# Reading mutations in a minibinder for a gamma carbonic anhydrase family protein

How do you cover an oily patch of protein when charged side chains stand all around it? Nonpolar groups benefit from leaving water, while charges pay a price unless they find a partner. Our target, a gamma carbonic anhydrase family protein from Flavobacteriales, poses this problem at a site made of strands, loops and a helix.

Target sequence: MALIKSLKDRSPKISKNVYLSDTSVIIGDVFIGEKSSIWFNSILRGDVNSIYIGKKVNIQDGAVIHGTYKKYHTIIKDRVSVGHNAIIHGSIIESDVLIGMGSIILDNCLINPNSIIAAGSVLRENTIVKEHEIYAGNPAVKVKEVSIHQVKELINKTTNNYIKYSSWFMKT

Starting minibinder, 65 residues: MTLDEAFDDLFEMFMDTFAITDKEKVARLRVYYKKLFDKYVSENGDDSYDEHYMFLNDALYDYYT

Predicted complex (target, then binder):
Amino acid sequence: MALIKSLKDRSPKISKNVYLSDTSVIIGDVFIGEKSSIWFNSILRGDVNSIYIGKKVNIQDGAVIHGTYKKYHTIIKDRVSVGHNAIIHGSIIESDVLIGMGSIILDNCLINPNSIIAAGSVLRENTIVKEHEIYAGNPAVKVKEVSIHQVKELINKTTNNYIKYSSWFMKT
Amino acid sequence: MTLDEAFDDLFEMFMDTFAITDKEKVARLRVYYKKLFDKYVSENGDDSYDEHYMFLNDALYDYYT
């Protein structure tokens, strides 16, 4: 069973058809939209600020989502993939984004739709990633512009695959 | 855009996304996936650019994920 913990009057609100792995941790002011999946050893800690997870989002193994007390909440909109061991801290991720495995997203970033944060990147605080851009490295910088069609196909394949993968763990 | 240009565009997007930067590894992967792509194109001999693109997208995706 996932560890689901309430803090006073702040309880996780989890939509129907969400997969929660047995080793996931969900604490406090967290909303999770439909068809999203929360994978093994991931941590969504909504204690010091709120966490919003949209529809068809996958929070992959070991990812950590947090925010900054009285300053920055975390918003992850629809069809976002958060790769293995990624850290998202106090930032806004628009719909249709891929966050590469092992990347670190620091405070007060805005990641616009149809963009990619490459695996292992460190996005410094206050960074704005524009649509159709790939950011890579430490510190992460723009390395490429991609067509909307190309990037949407990759993003959609990933989100759809994680819906399929989660169905393997959910009872019919 | 030509099929060769489409291949290079998609291939390079995947290399960047997954942070594959070793030049020798990139060169080997390019040869491998170009061969798969060219085989698919020859076997399907059609005018559907989108089908060729989706084949390559799926193959590259399966490699890294």

All structures and binding outcomes here are computed, and none is measured. Each design is compared with the parent sequence, meaning the best one so far. Mutations are always in the binder, and residues numbered above 65 belong to the target.

## 1. D9E

Imagine a binder that differs from the start only by D9E. How would its affinity compare? It is predicted to be roughly unchanged.

Asp9, in the binder's first helix, only grazes the target's Lys144 and Gln150. The longer glutamate rests against Gln150 and hydrogen-bonds to it, while binder Asp16 gains a salt bridge with Lys144. These polar contacts may do little more than replace water. Asp9 stays.

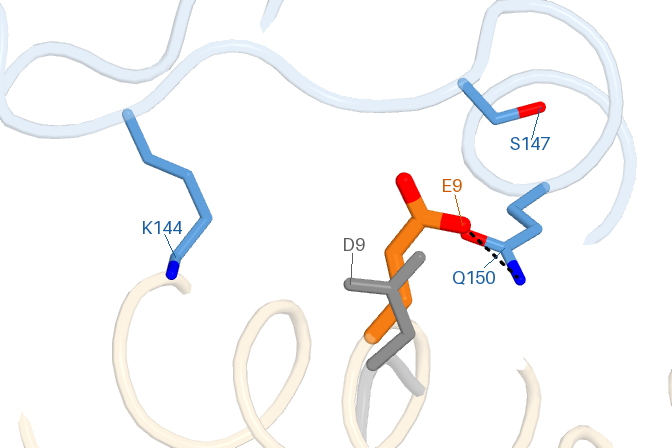
D9E, with the old side chain gray, the new one orange, and target Lys144, Ser147 and Gln150 blue. The close-ups each come from a single predicted structure, whose polar contacts are dashed; the description keeps to bonds found in a majority of the models.

## 2. N57E

Does the N57E design bind more tightly than the parent sequence? No, it is modelled as binding about as tightly.

Asn57, in the binder's third helix, brushes the target's Glu153, Leu154 and Lys157. Glutamate puts a negative charge near Glu153, a repulsion that nearby Lys157 perhaps offsets. The mutation is not kept.

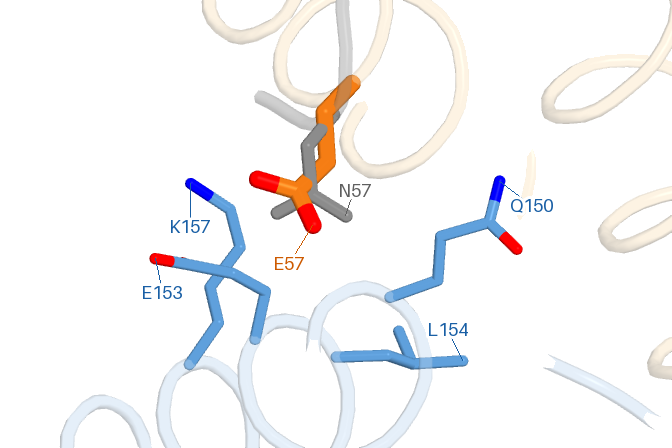
N57E beside target Gln150, Glu153, Leu154 and Lys157.

## 3. E12L/Y61L

Does E12L/Y61L hold the target more firmly? Seemingly not; its predicted grip loosens.

In the parent sequence, first-helix Glu12 hardly reaches the target's Lys144, but third-helix Tyr61 lies against Leu154, Lys157, Thr158 and Asn161. The new design cannot be placed reliably on the target. Losing the broad ring is a plausible cause, though the two mutations cannot be judged separately. Both are dropped.

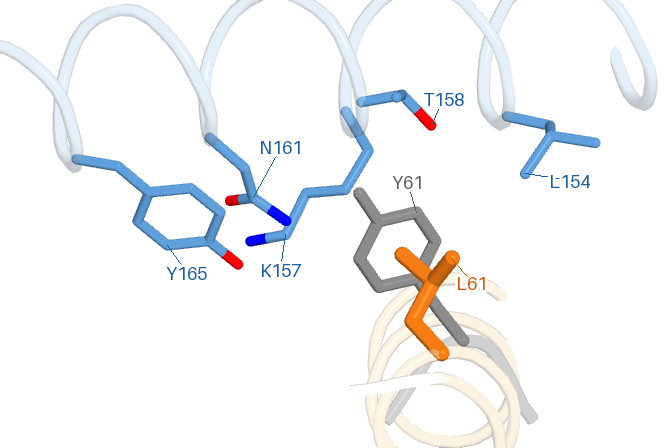
Y61L with target Leu154, Lys157, Thr158, Asn161 and Tyr165.

## 4. Y53W

Is Y53W better, worse or the same for binding? About the same, the prediction says.

Tyr53, in the third helix, leans on the target's Gln150. Tryptophan keeps that contact and also reaches Glu153, but extra aromatic surface seems to earn little against these polar side chains. The parent sequence stands.

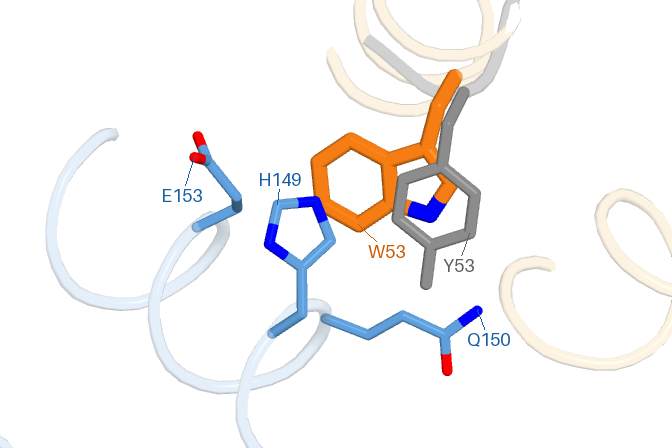
Y53W near target His149, Gln150 and Glu153.

## 5. A19E

Suppose the only change is A19E. What happens to affinity? It is predicted to fall.

Ala19 sits in the loop after the binder's first helix, touching the target's Ala119. With glutamate, no dependable bound structure emerges. A long, charged side chain may fit poorly so close to the target's loop. Alanine stays.

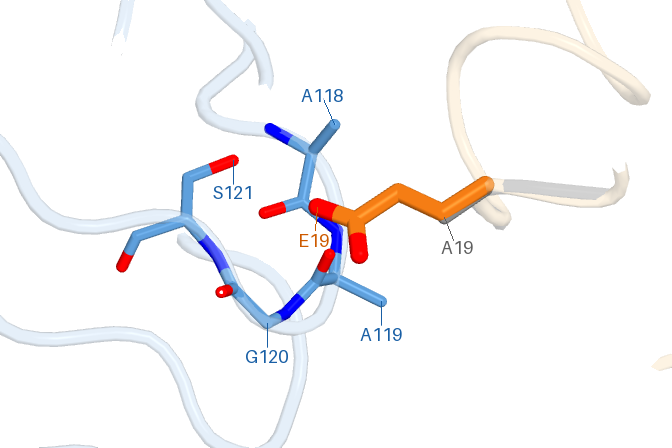
A19E laid onto the parent sequence's pose, with target Ala118, Ala119, Gly120 and Ser121.

## 6. N57K

Does N57K bind more tightly than the parent sequence? No, less tightly, by prediction.

You might expect lysine to turn asparagine's glancing contact with the target's Glu153 into a salt bridge, but the modelled complex is too uncertain to show any contacts. Repulsion from the target's Lys157 is one possibility, and would fit the tolerance for glutamate here. Asn57 remains.

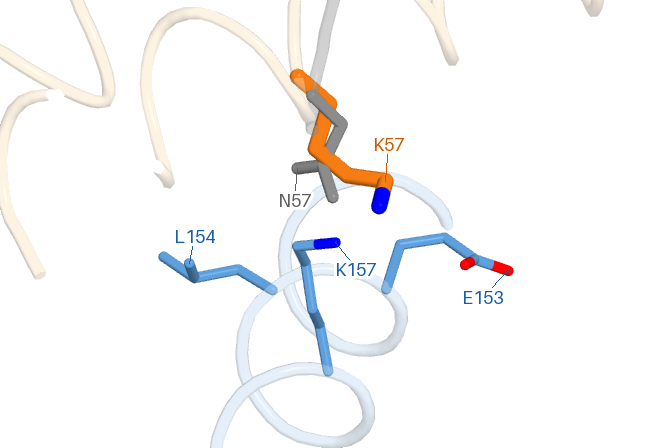
N57K beside target Glu153, Leu154 and Lys157.

## 7. Y53L/M54H

Does Y53L/M54H hold on more tightly? Seemingly yes; its computed grip improves.

Both positions are in the third helix. Leu53 only skims the target's Gln150, where tyrosine rested, and His54 replaces methionine's packing against Glu153 with a hydrogen bond. Elsewhere, binder Asp9 forms a salt bridge with Lys144, Asp16 meets Val143, and Asn57 settles against Glu153.

A hydrogen-bond donor plausibly suits a carboxylate better than methionine does, but neither mutation is tested alone. The pair enters the parent sequence.

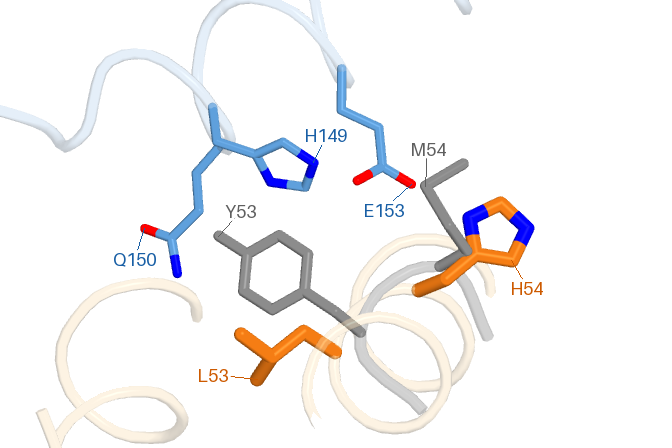
Y53L/M54H with target His149, Gln150 and Glu153.

## 8. D16I

Is D16I better, worse or the same as the new parent sequence? Its predicted binding is far better.

Asp16, in the first helix, holds a charge against the target's nonpolar strand residues Ile134 and Val143. Isoleucine covers both and reaches Lys144 too. Binder Glu12 also comes to rest on Lys144, and Asn57 hydrogen-bonds to the side chain and backbone of Gln150.

The likely explanation is that stripping water from aspartate is costly, whereas burying isoleucine is favorable. D16I is carried forward.

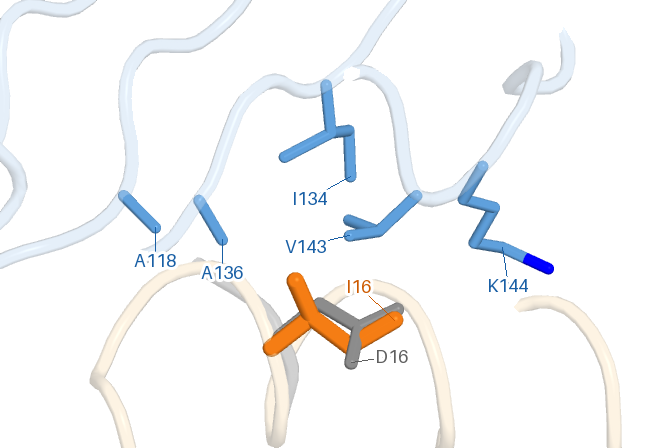
D16I among target Ala118, Ile134, Ala136, Val143 and Lys144.

## 9. Y61W

Picture this parent sequence with Y61W alone added. How would its affinity compare? It is computed to be lower.

Tyr61 lies along the target's Leu154, Lys157 and Thr158, hydrogen-bonding to Thr158 and Asn161. Tryptophan keeps the Thr158 bond but loses the Asn161 bond and the Leu154 contact, and binder Asn57 loses its bonds to Gln150. Tyrosine's ring and hydroxyl appear to match this partly polar surface better, and Tyr61 stays.

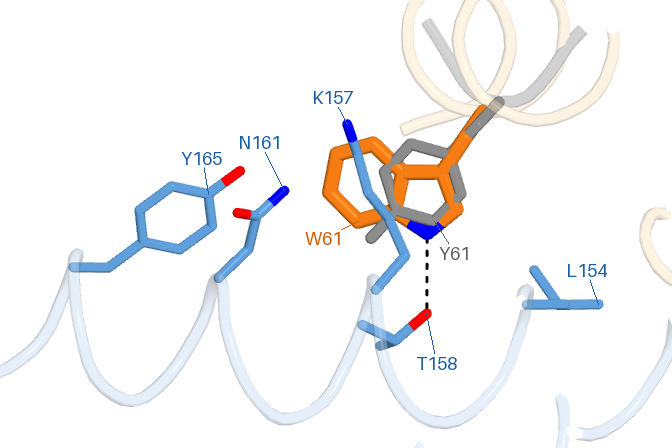
Y61W against target Leu154, Lys157, Thr158, Asn161 and Tyr165.

## 10. N57Y

Does the N57Y design bind more tightly? No, it is predicted to bind far less tightly.

Tyrosine trades asparagine's bonds with the target's Gln150 for bonds to the backbone of Glu153 and Leu154, and presses on both residues. Meanwhile, binder Met13 loses Val151 and Leu154, and His54 no longer nestles against Glu153. The ring seems to make room at its neighbors' expense, and it is not kept.

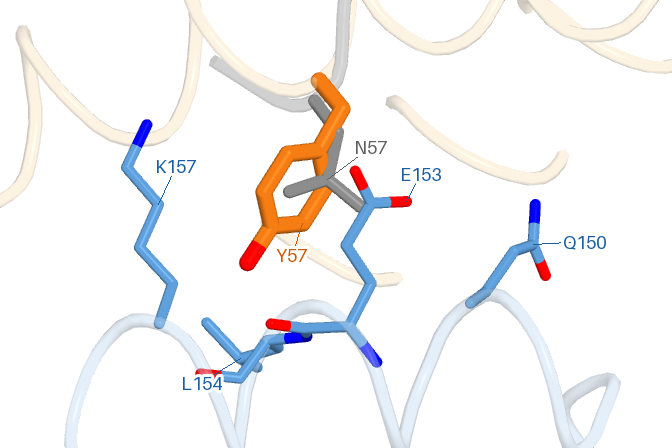
N57Y with target Gln150, Glu153, Leu154 and Lys157.

## 11. T17K

Does T17K give a firmer hold? Seemingly not; the modelled grip loosens greatly.

Thr17, late in the first helix, touches the target's Ile116 and makes a backbone-to-backbone hydrogen bond with Ala119. Lysine keeps both and reaches Leu98 and Leu154, but binder Met13 shifts toward Ile134 and away from Gln150, Val151 and Leu154. A long, charged chain probably crowds this nonpolar spot. Thr17 remains.

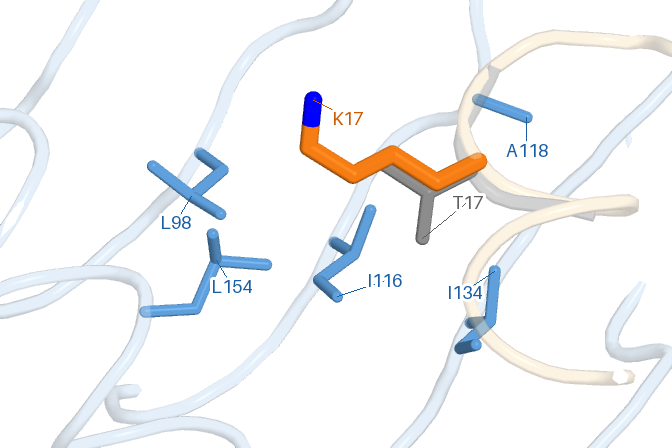
T17K among target Leu98, Ile116, Ala118, Ile134 and Leu154.

## 12. M13Y

Is M13Y better, worse or the same for binding? Far worse, according to the prediction.

From the first helix, Met13 fits against the target's Val146, Gln150, Val151 and Leu154. Tyrosine loses Val151 but adds Ile116, Ile134, Lys144 and a hydrogen bond to Gln150's backbone. Although binder Asp9 and Asn57 gain hydrogen bonds, Glu12 slips off Lys144, Ile16 leaves Val143, and Asn57 releases Gln150's backbone. A rigid ring may distort a fit that flexible methionine allows. Met13 stays.

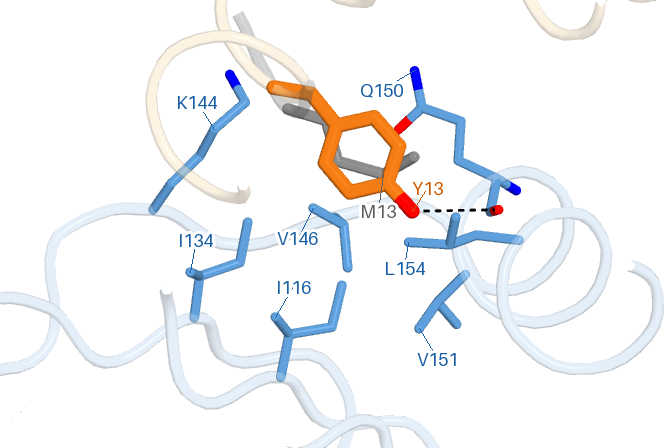
M13Y amid target Ile116, Ile134, Lys144, Val146, Gln150, Val151 and Leu154.

## 13. T17Q

Imagine T17Q as the sole difference from the parent sequence. Where would affinity land? It is expected to be much lower.

Glutamine preserves threonine's contacts with the target's Ile116 and Ala119 and adds Leu98. However, binder Met13 loses Val151, and Asn57 loses its bond to Gln150's backbone. Since neutral glutamine suffers as lysine does, the trouble is probably a long, polar side chain rather than charge alone. Threonine is retained.

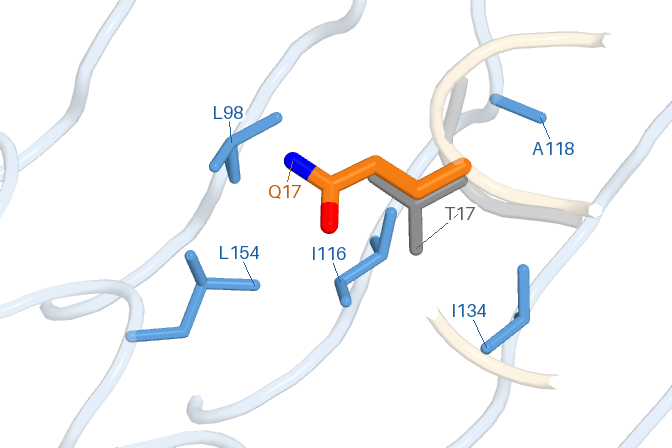
T17Q among target Leu98, Ile116, Ala118, Ile134 and Leu154.

## 14. I16V

Does I16V bind more tightly than the parent sequence? No, about as tightly in the prediction.

Valine, one carbon smaller, keeps the target's Ile134 but gives up Val143 and Lys144. Set beside the aspartate result, this suggests that being nonpolar matters more here than reach. Ile16 stays.

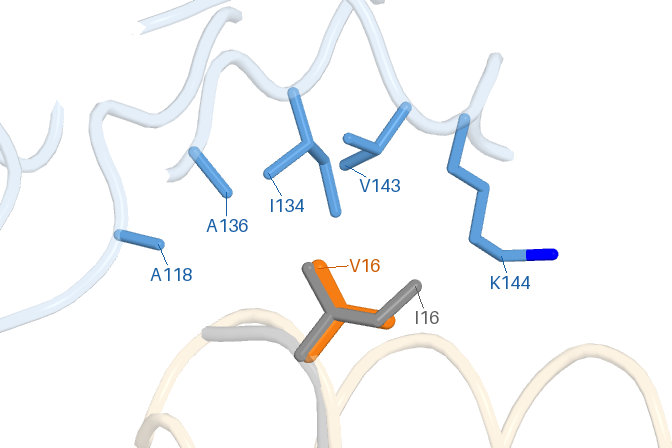
I16V with target Ala118, Ile134, Ala136, Val143 and Lys144.

## 15. Y64A

Does Y64A hold the target more tightly? Seemingly yes; predicted binding improves.

Tyr64, near the end of the third helix, touches the target's Met101 in the starting design but has no lasting target contact in the parent sequence. Alanine has none either. Binder Phe18 gains a contact with Leu154, hinting at an indirect effect, but the contacts at position 64 do not explain the result. Y64A is carried forward.

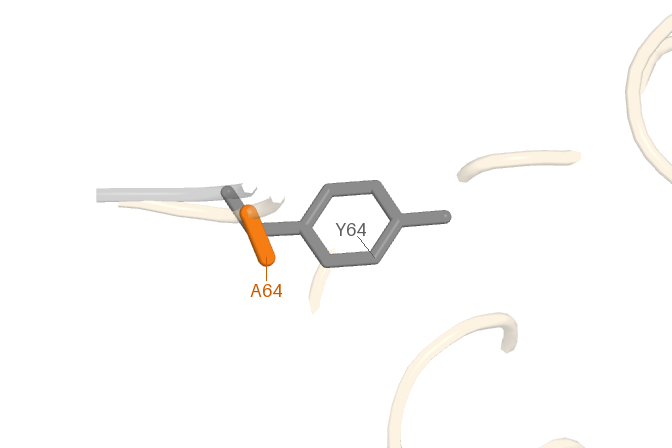
Y64A, with no target residue near enough to be drawn.

## 16. L10R

Is L10R better, worse or the same as this parent sequence? Its computed binding is worse.

Leu10, in the first helix, rests on the target's Gln150. Arginine keeps that contact and adds a salt bridge with Glu153. Other contacts appear too, but binder Met13 loses Val151, His54 loses its packing against Glu153, and Asn57 loses a hydrogen bond to Gln150. Arginine may be competing for target residues that already have partners. Leu10 stays.

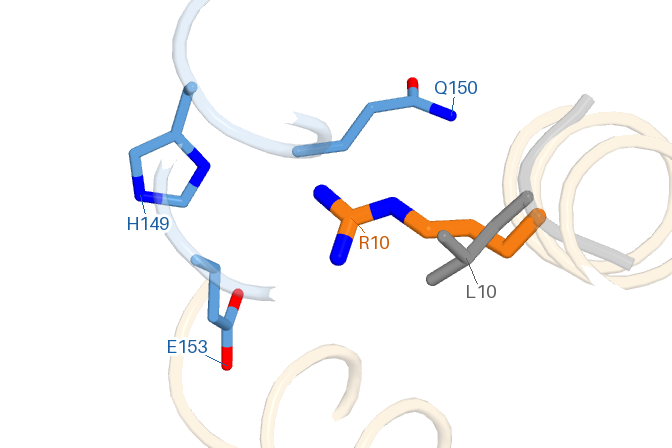
L10R near target His149, Gln150 and Glu153.

## What this target wants from a binder

The best design carries D16I/Y53L/M54H/Y64A and is predicted to bind far better than the start, with a confidently modelled interface.

Final sequence: MTLDEAFDDLFEMFMITFAITDKEKVARLRVYYKKLFDKYVSENGDDSYDEHLHFLNDALYDYAT

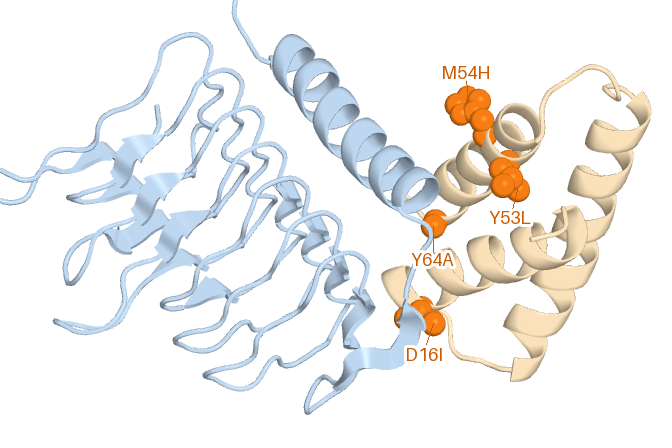
The whole final complex, with the target pale blue, the binder pale orange, and side chains that differ from the start as orange spheres.

Along the binder's first helix, the predictions favor a closely fitted, mostly nonpolar center. That means flexible Met13 against the target's Val146, Val151 and Leu154, with Phe14 and Phe18 also on Leu154, and isoleucine or valine at position 16 facing the strands. Compact Thr17 and Ala19 suit the approach to the target's Ala119.

Along the third helix, they favor hydrogen-bonding partners for the target's helix: His54 (introduced with Leu53) for Glu153, Asn57 for Gln150, and Tyr61 for Thr158 and Asn161. Alanine is preferred to tyrosine at position 64. Around this center, binder Asp9 and Glu12 pair with the target's Lys144, and Asp58 and Asp62 with Lys157.

The predictions disfavor aspartate at binder position 16, glutamate at 19, long polar chains at 17, positive charges at 10 or 57, and bulkier aromatic replacements at 13, 57 or 61. Above all, they favor side chains that fit without displacing their neighbors, even over ones that touch more of the target.